Nanobody design against an Activator of Hsp90 ATPase homologue

The target is the Activator of Hsp90 ATPase homologue 1/2-like C-terminal domain-containing protein.

Target sequence: MDELKITTEFDVPPEQVYKAWLSSKLHSEMTGVACEISGKVGGKFRAGDGYIEGVTVELEPNRRIVQKWRSKDFPADAPDSTVEILLFPIDDDGCLFQLFHTGLPAGDGDDYLEGWEEHYLEPMREFFGEFEY

Starting nanobody, numbered sequentially rather than by an antibody scheme: EVQLVESGGGLVQAGGSLGLSCSASGLSVSRNGSGWYRQAPGKQREFVARILKYGEIEYADTVKGRFTISRDNAKNTVYLQMNSLKPEDTAVYYCSSVSGGMYLYWGQGTLVTVSS

Predicted structure:
């Protein structure tokens, strides 16, 4: 099993990040990948024509999201991984964002870390940064 | 920059064969899953074939036994051999490759027309 942790900041409040993560429309816009997301506990999500699939297992409004998460790149016998997102307000209008991805296939942690940085964090910084002022 | 460039499309008679190739740059096909999808006029894009990261191969039911996907890691290229072609196989064929286990890049597509 492998794992990773990401910590970064966005120039929008936690409420906007939480909403965007759980919205089919906003999640698709910020990542550039078509996503279908139910946005509720027990709700399923899919991205990239089902290349990514999972289910939301815990929600704490504007603060925490926990999702079971699986890529078609996982070995067939590997269990689903877990993504946990924590959001903390900073200053009047910012957000500290933490992402913990655990239960990844052994040896793959660095590949997924690069994927999160390139395909989520970089686009998210641009997406939320477009609305400064 | 990731680029995927398809080639090999064209006009072929029903029952014929055609080989497609997809040359990748900026992304290694040996470390990432790759596949072929197609889109016929007025229809949504549909899955055709893929080679997953660890080498497992999948085909859509409609092409099993007729199409073969392969890759050449030294040339960073993915292939689709299409045999026993039918008019229903007429579509724009798109190569795709995955980055970071989660993001699908797409080529521009190559048109395959199968005449009766």
């Amino acid at each position: 099993m492998d794992e990773l942790k990401i910590t970064t900041e966005f120039d929008v409040p936690p409420e906007q990040v939480y909403k965007a993560w759980l919205s089919s429309k906003l999640h698709s816009e910020m990542t550039g990948v078509a996503c279908e997301i139910s946005g509720k506990v027990g709700g399923k999500f899919r991205a990239g024509d089902g290349y990514i699939e999972g289910v939301t297992v815990e929600l704490e409004p504007n603060r925490r999201i926990v999702q079971k998460w699986r890529s078609k790149d996982f070995p067939a016998d590997a269990p689903d991984s877990t993504v946990e997102i924590l959001l903390f307000p900073i200053d009047d209008d910012g957000c500290l964002f933490q992402l913990f991805h655990t239960g990844l296939p052994a040896g793959d942690g660095d590949d997924y870390l690069e994927g999160w940085e390139e395909h989520y964090l970089e686009p998210m910084r641009e997406f939320f940064g477009e609305f400064e002022y | 920059e990731v680029q995927l460039v398809e080639s090999g499309g064209g006009l072929v008679q029903a029952g014929g064969s055609l080989g497609l190739s997809c040359s990748a740059s900026g992304l290694s096909v040996s470390r990432n899953g790759s596949g072929w999808y197609r889109q016929a006029p007025g229809k949504q894009r549909e899955f055709v074939a893929r080679i997953l990261k660890y080498g497992e191969i999948e085909y859509a039911d409609t092409v099993k036994g007729r199409f073969t996907i392969s890759r050449d890691n030294a040339k960073n290229t993915v292939y689709l051999q299409m045999n026993s072609l039918k008019p229903e196989d007429t579509a724009v064929y798109y190569c795709s490759s995955v980055s970071g286990g989660m993001y699908l890049y797409w080529g521009q597509g190559t048109l395959v027309t199968v005449s009766s």

All structures here are computed, so every effect on binding is a prediction, not a measurement.

1. The binder bearing Tyr54 to Phe, in CDR2, is predicted to underperform the starting design. Tyr54 rests against target Pro75 and hydrogen-bonds to target Asp108, whereas Phe only grazes target Asp73. Binder Arg31 also loses its salt bridge to target Asp111. Since the swap removes only a hydroxyl, that group probably holds the ring in place. The start remains the current lead.

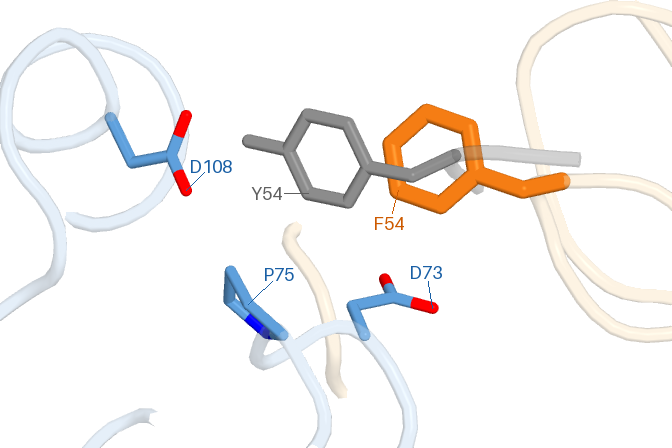
Tyr54 to Phe beside target Asp73, Pro75 and Asp108, with the old side chain gray, the new one orange and target residues blue. Each close-up shows one of several predicted models, with close polar atoms joined by dashes; some don't hold up in repeat predictions, and the text doesn't count them.

2. The way I see it, Lys53 to Tyr in CDR2 with Leu104 to Met in CDR3 is a large loss for predicted binding. Lys53 lies against target Asp73 and forms salt bridges with Asp108 and Asp111, while binder Leu104 touches target Tyr51. The new design cannot be placed reliably on the target. Removing a positive charge from this acidic patch is a plausible cause, but neither swap is tested alone.

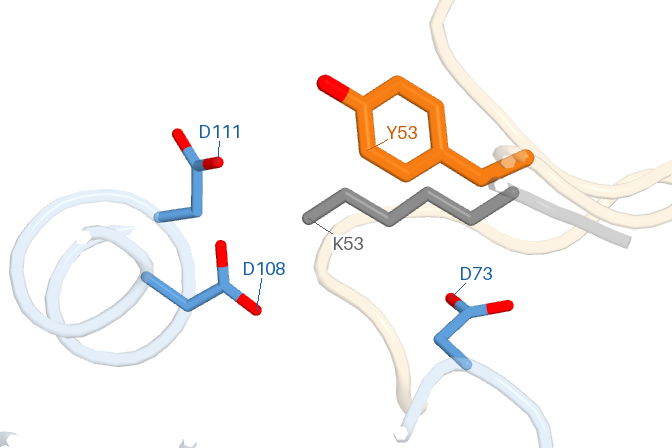
Lys53 to Tyr, with target Asp73, Asp108 and Asp111.

3. Modelling suggests that Tyr54 to Met, Gly101 to Ala and Met102 to Leu together severely hinder recognition. In the current lead's CDR3, Gly101 makes a backbone hydrogen bond to target Ser71, and Met102 sits among target Ile52, Trp69, Gly115, Trp116 and Tyr120. Branched Leu may fit that hydrophobic pocket less well than flexible Met, and the Tyr54 hydroxyl is gone again. No dependable complex emerges to distinguish these explanations.

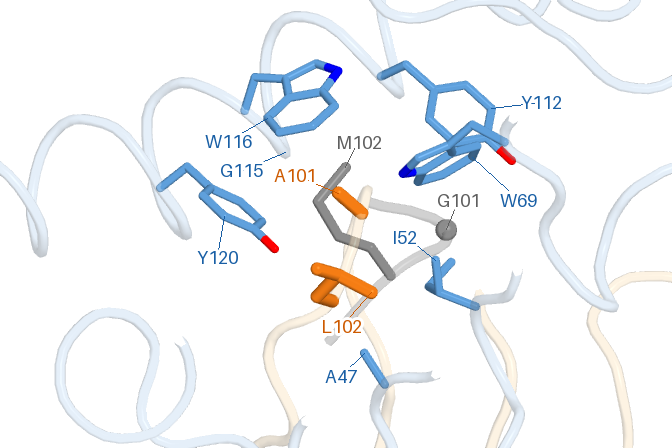
Met102 to Leu and Gly101 to Ala, with target residues including Ile52, Trp69, Trp116 and Tyr120.

4. The design carrying Val98 to Trp and Tyr103 to Gln, both in CDR3, is predicted to fall far behind the current lead. Val98 originally meets target Tyr51, and Tyr103 lies against target Val33 and His119. Trp may be too bulky, or Gln too polar to replace a ring, but the new binding arrangement is too uncertain to say.

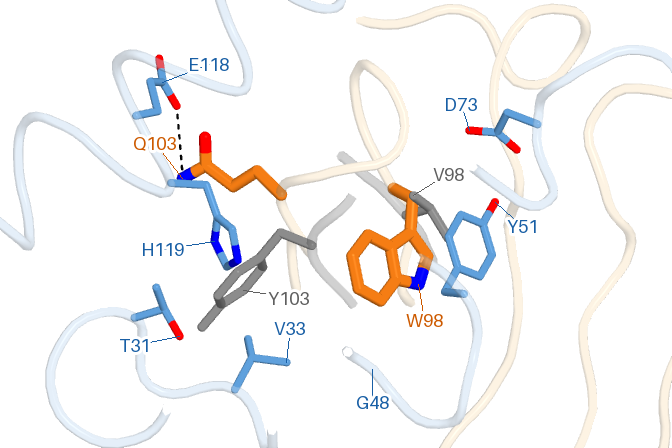
Tyr103 to Gln and Val98 to Trp, with target residues including Val33, Tyr51 and His119.

5. I read Lys53 to Arg with Tyr103 to Arg as a loss for modelled binding. Arg53 keeps the salt bridges to target Asp108 and Asp111, and Arg103 still reaches target Val33 and His119. Binder Gly33 and Ser99 even gain backbone hydrogen bonds to target Asp73 and His119, respectively. The contacts do not explain the decline, although a charge may be unwelcome where the Tyr103 ring sat.

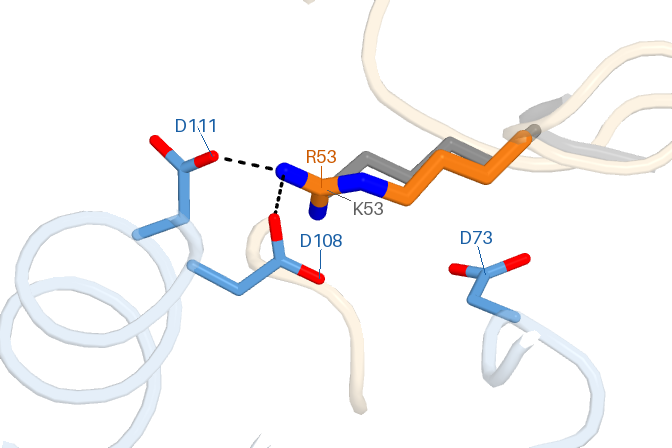
Lys53 to Arg, with target Asp73, Asp108 and Asp111.

6. Our model suggests that Lys53 to His, Val98 to Trp and Tyr103 to Ser greatly impair recognition. The design finds no trustworthy position on the target, so its contacts are unknown. Short, mostly neutral His would struggle to replace the Lys53 salt bridges, and Ser offers target Val33 and His119 little surface. Crowding by Trp98 could also contribute.

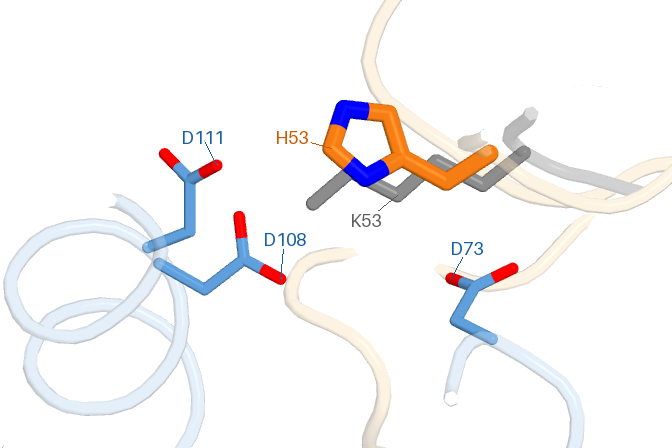
Lys53 to His, with target Asp73, Asp108 and Asp111.

7. The binder bearing Arg31 to Thr in CDR1 and Tyr103 to Phe is expected to underperform the current lead. Thr31 gives up the salt bridge to target Asp111, and Phe103 shifts from target Val33 toward Gly115 and Tyr120 while keeping His119. Despite some new contacts elsewhere, binder Lys53, Tyr54 and Ser99 lose polar links to target Asp111, Asp108 and His119, respectively. Either swap could be unsettling that network.

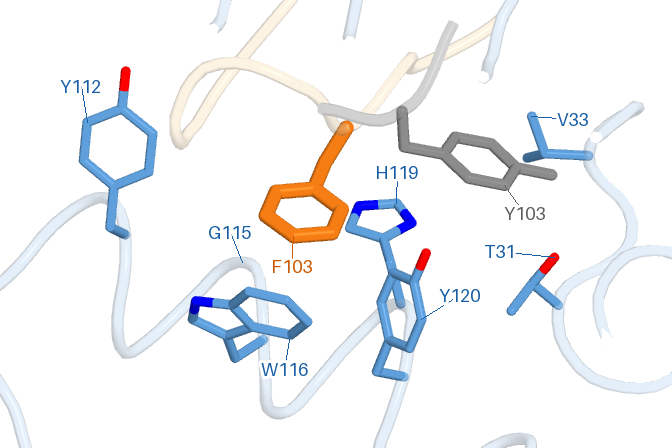
Tyr103 to Phe, with target residues including Val33, Gly115, His119 and Tyr120.

8. As I see it, Leu104 to Pro is a gain for predicted binding. Leu touches target Tyr51, whereas Pro has no consistent partner in this design, so the benefit looks indirect. Binder Ser99 trades its earlier contacts with target His119 for a backbone hydrogen bond there and a hydrogen bond to target Glu118. Binder Met102 now reaches His119 too. Proline restricts the backbone and may hold CDR3 in a useful shape. This becomes the current lead.

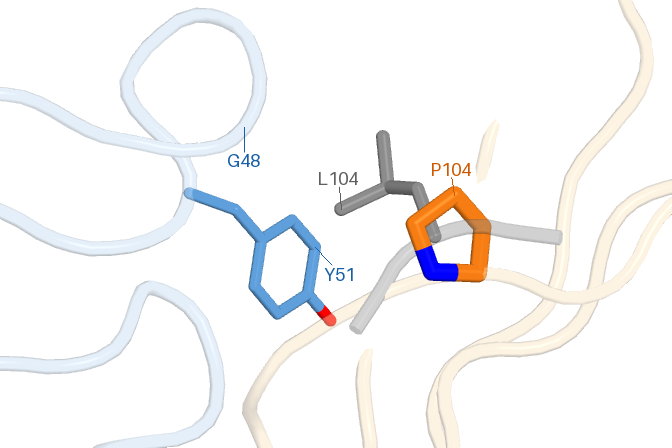
Leu104 to Pro, with target Gly48 and Tyr51.

9. The model indicates that Arg50 to His, Lys53 to Arg and Tyr105 to Arg hinder recognition. In CDR2, His50 meets target Tyr51 and ends an awkward like-charge approach to target Lys72, while Arg53 adds a backbone hydrogen bond to target Asp73. In CDR3, Arg105 replaces a hydrogen bond to target Glu118 with a salt bridge. These changes look favorable, so the contacts leave the result unexplained.

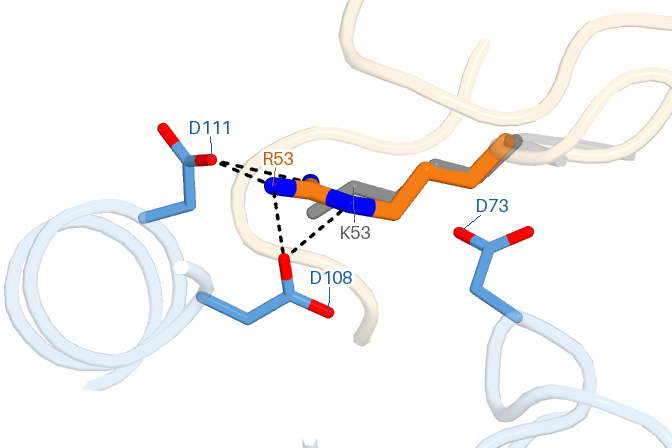
Lys53 to Arg beside target Asp73, Asp108 and Asp111.

10. The design with Leu52 to Asn and Lys53 to Arg is predicted to outperform the current lead. Leu52 only brushes the target, but Asn rests against target Asp73 and hydrogen-bonds to the backbone of Lys72 and Phe74. Arg53 retains the salt bridges and, like binder Gly33, gains a backbone hydrogen bond to target Asp73. A small amide seems well suited to this exposed loop. Arg53 also occurs in losing designs, which hints at Asn52 as the useful change without isolating it. Both swaps carry forward.

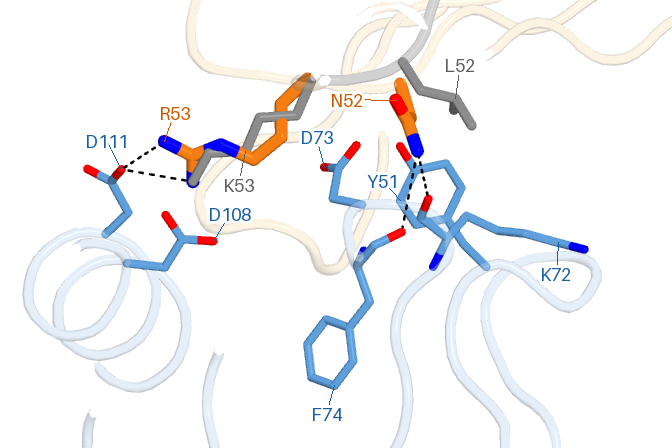
Lys53 to Arg and Leu52 to Asn, with target Tyr51, Lys72, Asp73, Phe74, Asp108 and Asp111.

11. To my eye, Arg31 to Asn, Arg50 to Phe and Val98 to Met add up to a gain for computed binding. Asn31 surrenders the salt bridge to target Asp111. Phe50 keeps contact with target Lys72 without the charge repulsion, and the longer Met98 extends from target Tyr51 to Lys72 and Asp73. Target Tyr51 also gains hydrogen bonds from binder Tyr37 and Ser96, and contact with Pro104. The closer fit may outweigh the lost salt bridge, and all three swaps join the current lead.

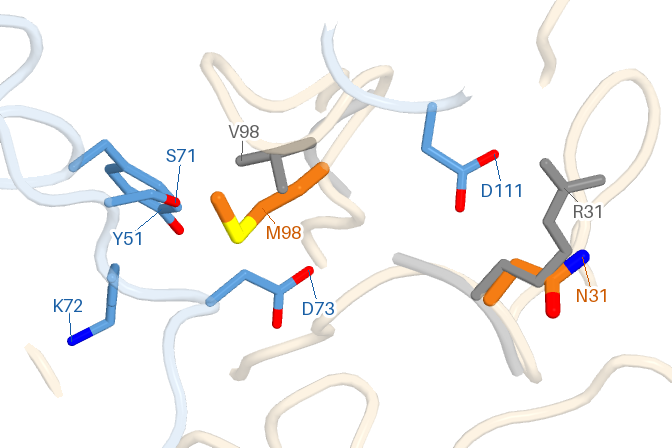
Val98 to Met and Arg31 to Asn, with target Tyr51, Ser71, Lys72, Asp73 and Asp111.

12. Our model suggests that Arg53 to His, Ser96 to Leu and Gly101 to Pro sharply hinder recognition. His53 bonds to target Asp73 but loses the salt bridges to Asp108 and Asp111. Leu96, in CDR3, cannot supply serine's hydrogen bond to target Tyr51, and the bond from framework Tyr37 disappears too. Pro101 keeps the link to target Ser71 and adds contacts with target Tyr51, Asp111 and Tyr112, apparently too little to compensate.

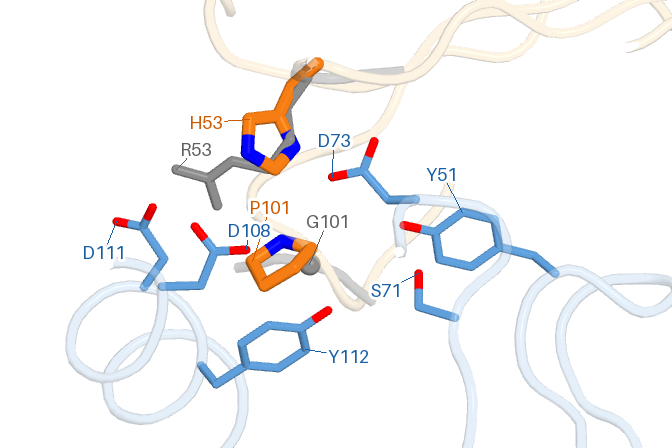
Gly101 to Pro and Arg53 to His, with target Tyr51, Ser71, Asp73, Asp108, Asp111 and Tyr112.

13. The binder bearing Arg53 to Gln, Tyr54 to Leu and Ser99 to Arg trails the current lead by a wide predicted margin. Gln53 holds target Asp73 but forms no salt bridges. Leu54 retains target Pro75 while losing Phe74 and the hydrogen bond to Asp108. In CDR3, Arg99 turns a hydrogen bond with target Glu118 into a salt bridge. The likeliest reading is that releasing target Asp108 and Asp111 costs more than this returns.

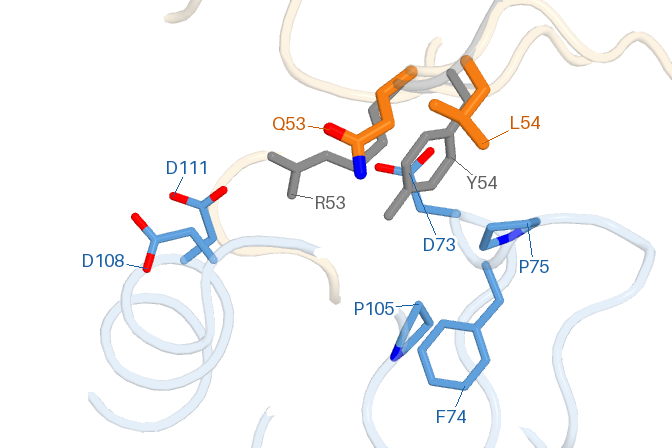
Arg53 to Gln and Tyr54 to Leu, with target residues including Phe74, Pro75, Asp108 and Asp111.

14. I see Phe50 to Arg as a large loss for predicted binding. Both side chains lie against target Lys72, but Arg puts a positive charge back beside it, and binder Glu58 loses its salt bridge to that lysine. A salt bridge from framework Arg45 to target Asp49 does not rescue the design. This lone reversal shows that position 50 matters in the current lead, probably through charge repulsion.

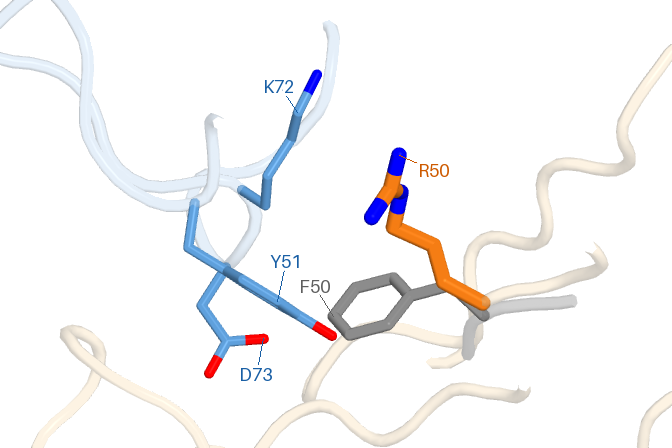
Phe50 to Arg, with target Tyr51, Lys72 and Asp73.

15. Modelling suggests that Asn31 to Asp with Asn52 to Tyr strongly hinders recognition. Position 31 only skims target Asp73 either way, though Asp brings a like charge near it. Tyr52 leans on target Lys72 and loses the hydrogen bond to the backbone of Phe74. Binder Glu56 lets go of target Pro75 and Ala76, and binder Glu58 of target Lys72. The larger ring may displace CDR2, but the two swaps cannot be separated.

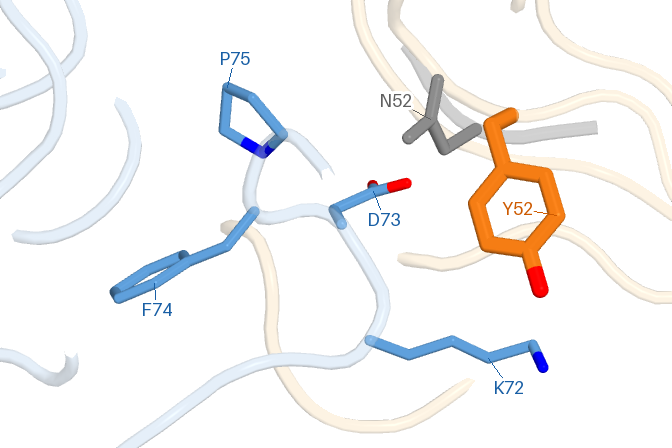
Asn52 to Tyr, with target Lys72, Asp73, Phe74 and Pro75.

Design 11 is the best overall, with a confidently modelled interface and far better predicted binding than the start. It carries Arg31 to Asn, Arg50 to Phe, Leu52 to Asn, Lys53 to Arg, Val98 to Met and Leu104 to Pro.

Final sequence: EVQLVESGGGLVQAGGSLGLSCSASGLSVSNNGSGWYRQAPGKQREFVAFINRYGEIEYADTVKGRFTISRDNAKNTVYLQMNSLKPEDTAVYYCSSMSGGMYPYWGQGTLVTVSS

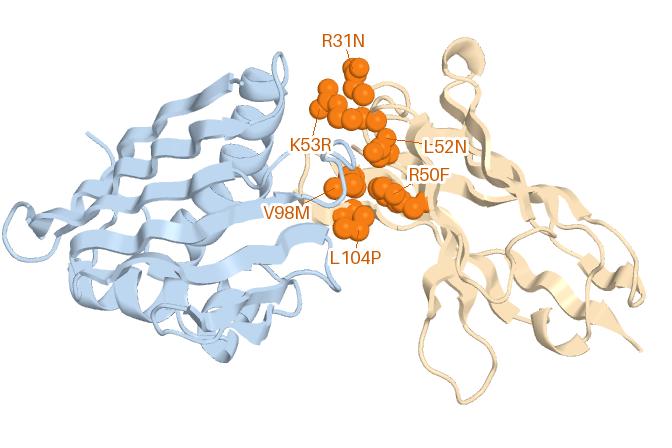
The final complex, with the target pale blue, the binder pale orange and side chains that differ from the start as orange spheres.

The predictions favor a CDR2 matched to the target's Lys72 to Ala76 loop and nearby acidic patch. That means neutral Phe at binder position 50 against target Lys72, a small hydrogen-bonding Asn at 52, a long positive side chain at 53 for target Asp108 and Asp111, and Tyr with its hydroxyl at 54. In CDR3, they favor Ser96 and Met98 beside target Tyr51, Gly101 beside target Ser71, Met102 in the hydrophobic pocket, aromatic Tyr103 and rigid Pro104. Binder Ser99 and Tyr105 supply hydrogen bonds to target Glu118.

Only positions 50, 54 and 104 are tested alone, so the other preferences are less certain. The predictions argue against Arg at 50 and Phe at 54 and, more tentatively, against losing the charge at 53, placing large rings at 52 or 98, or replacing Tyr103.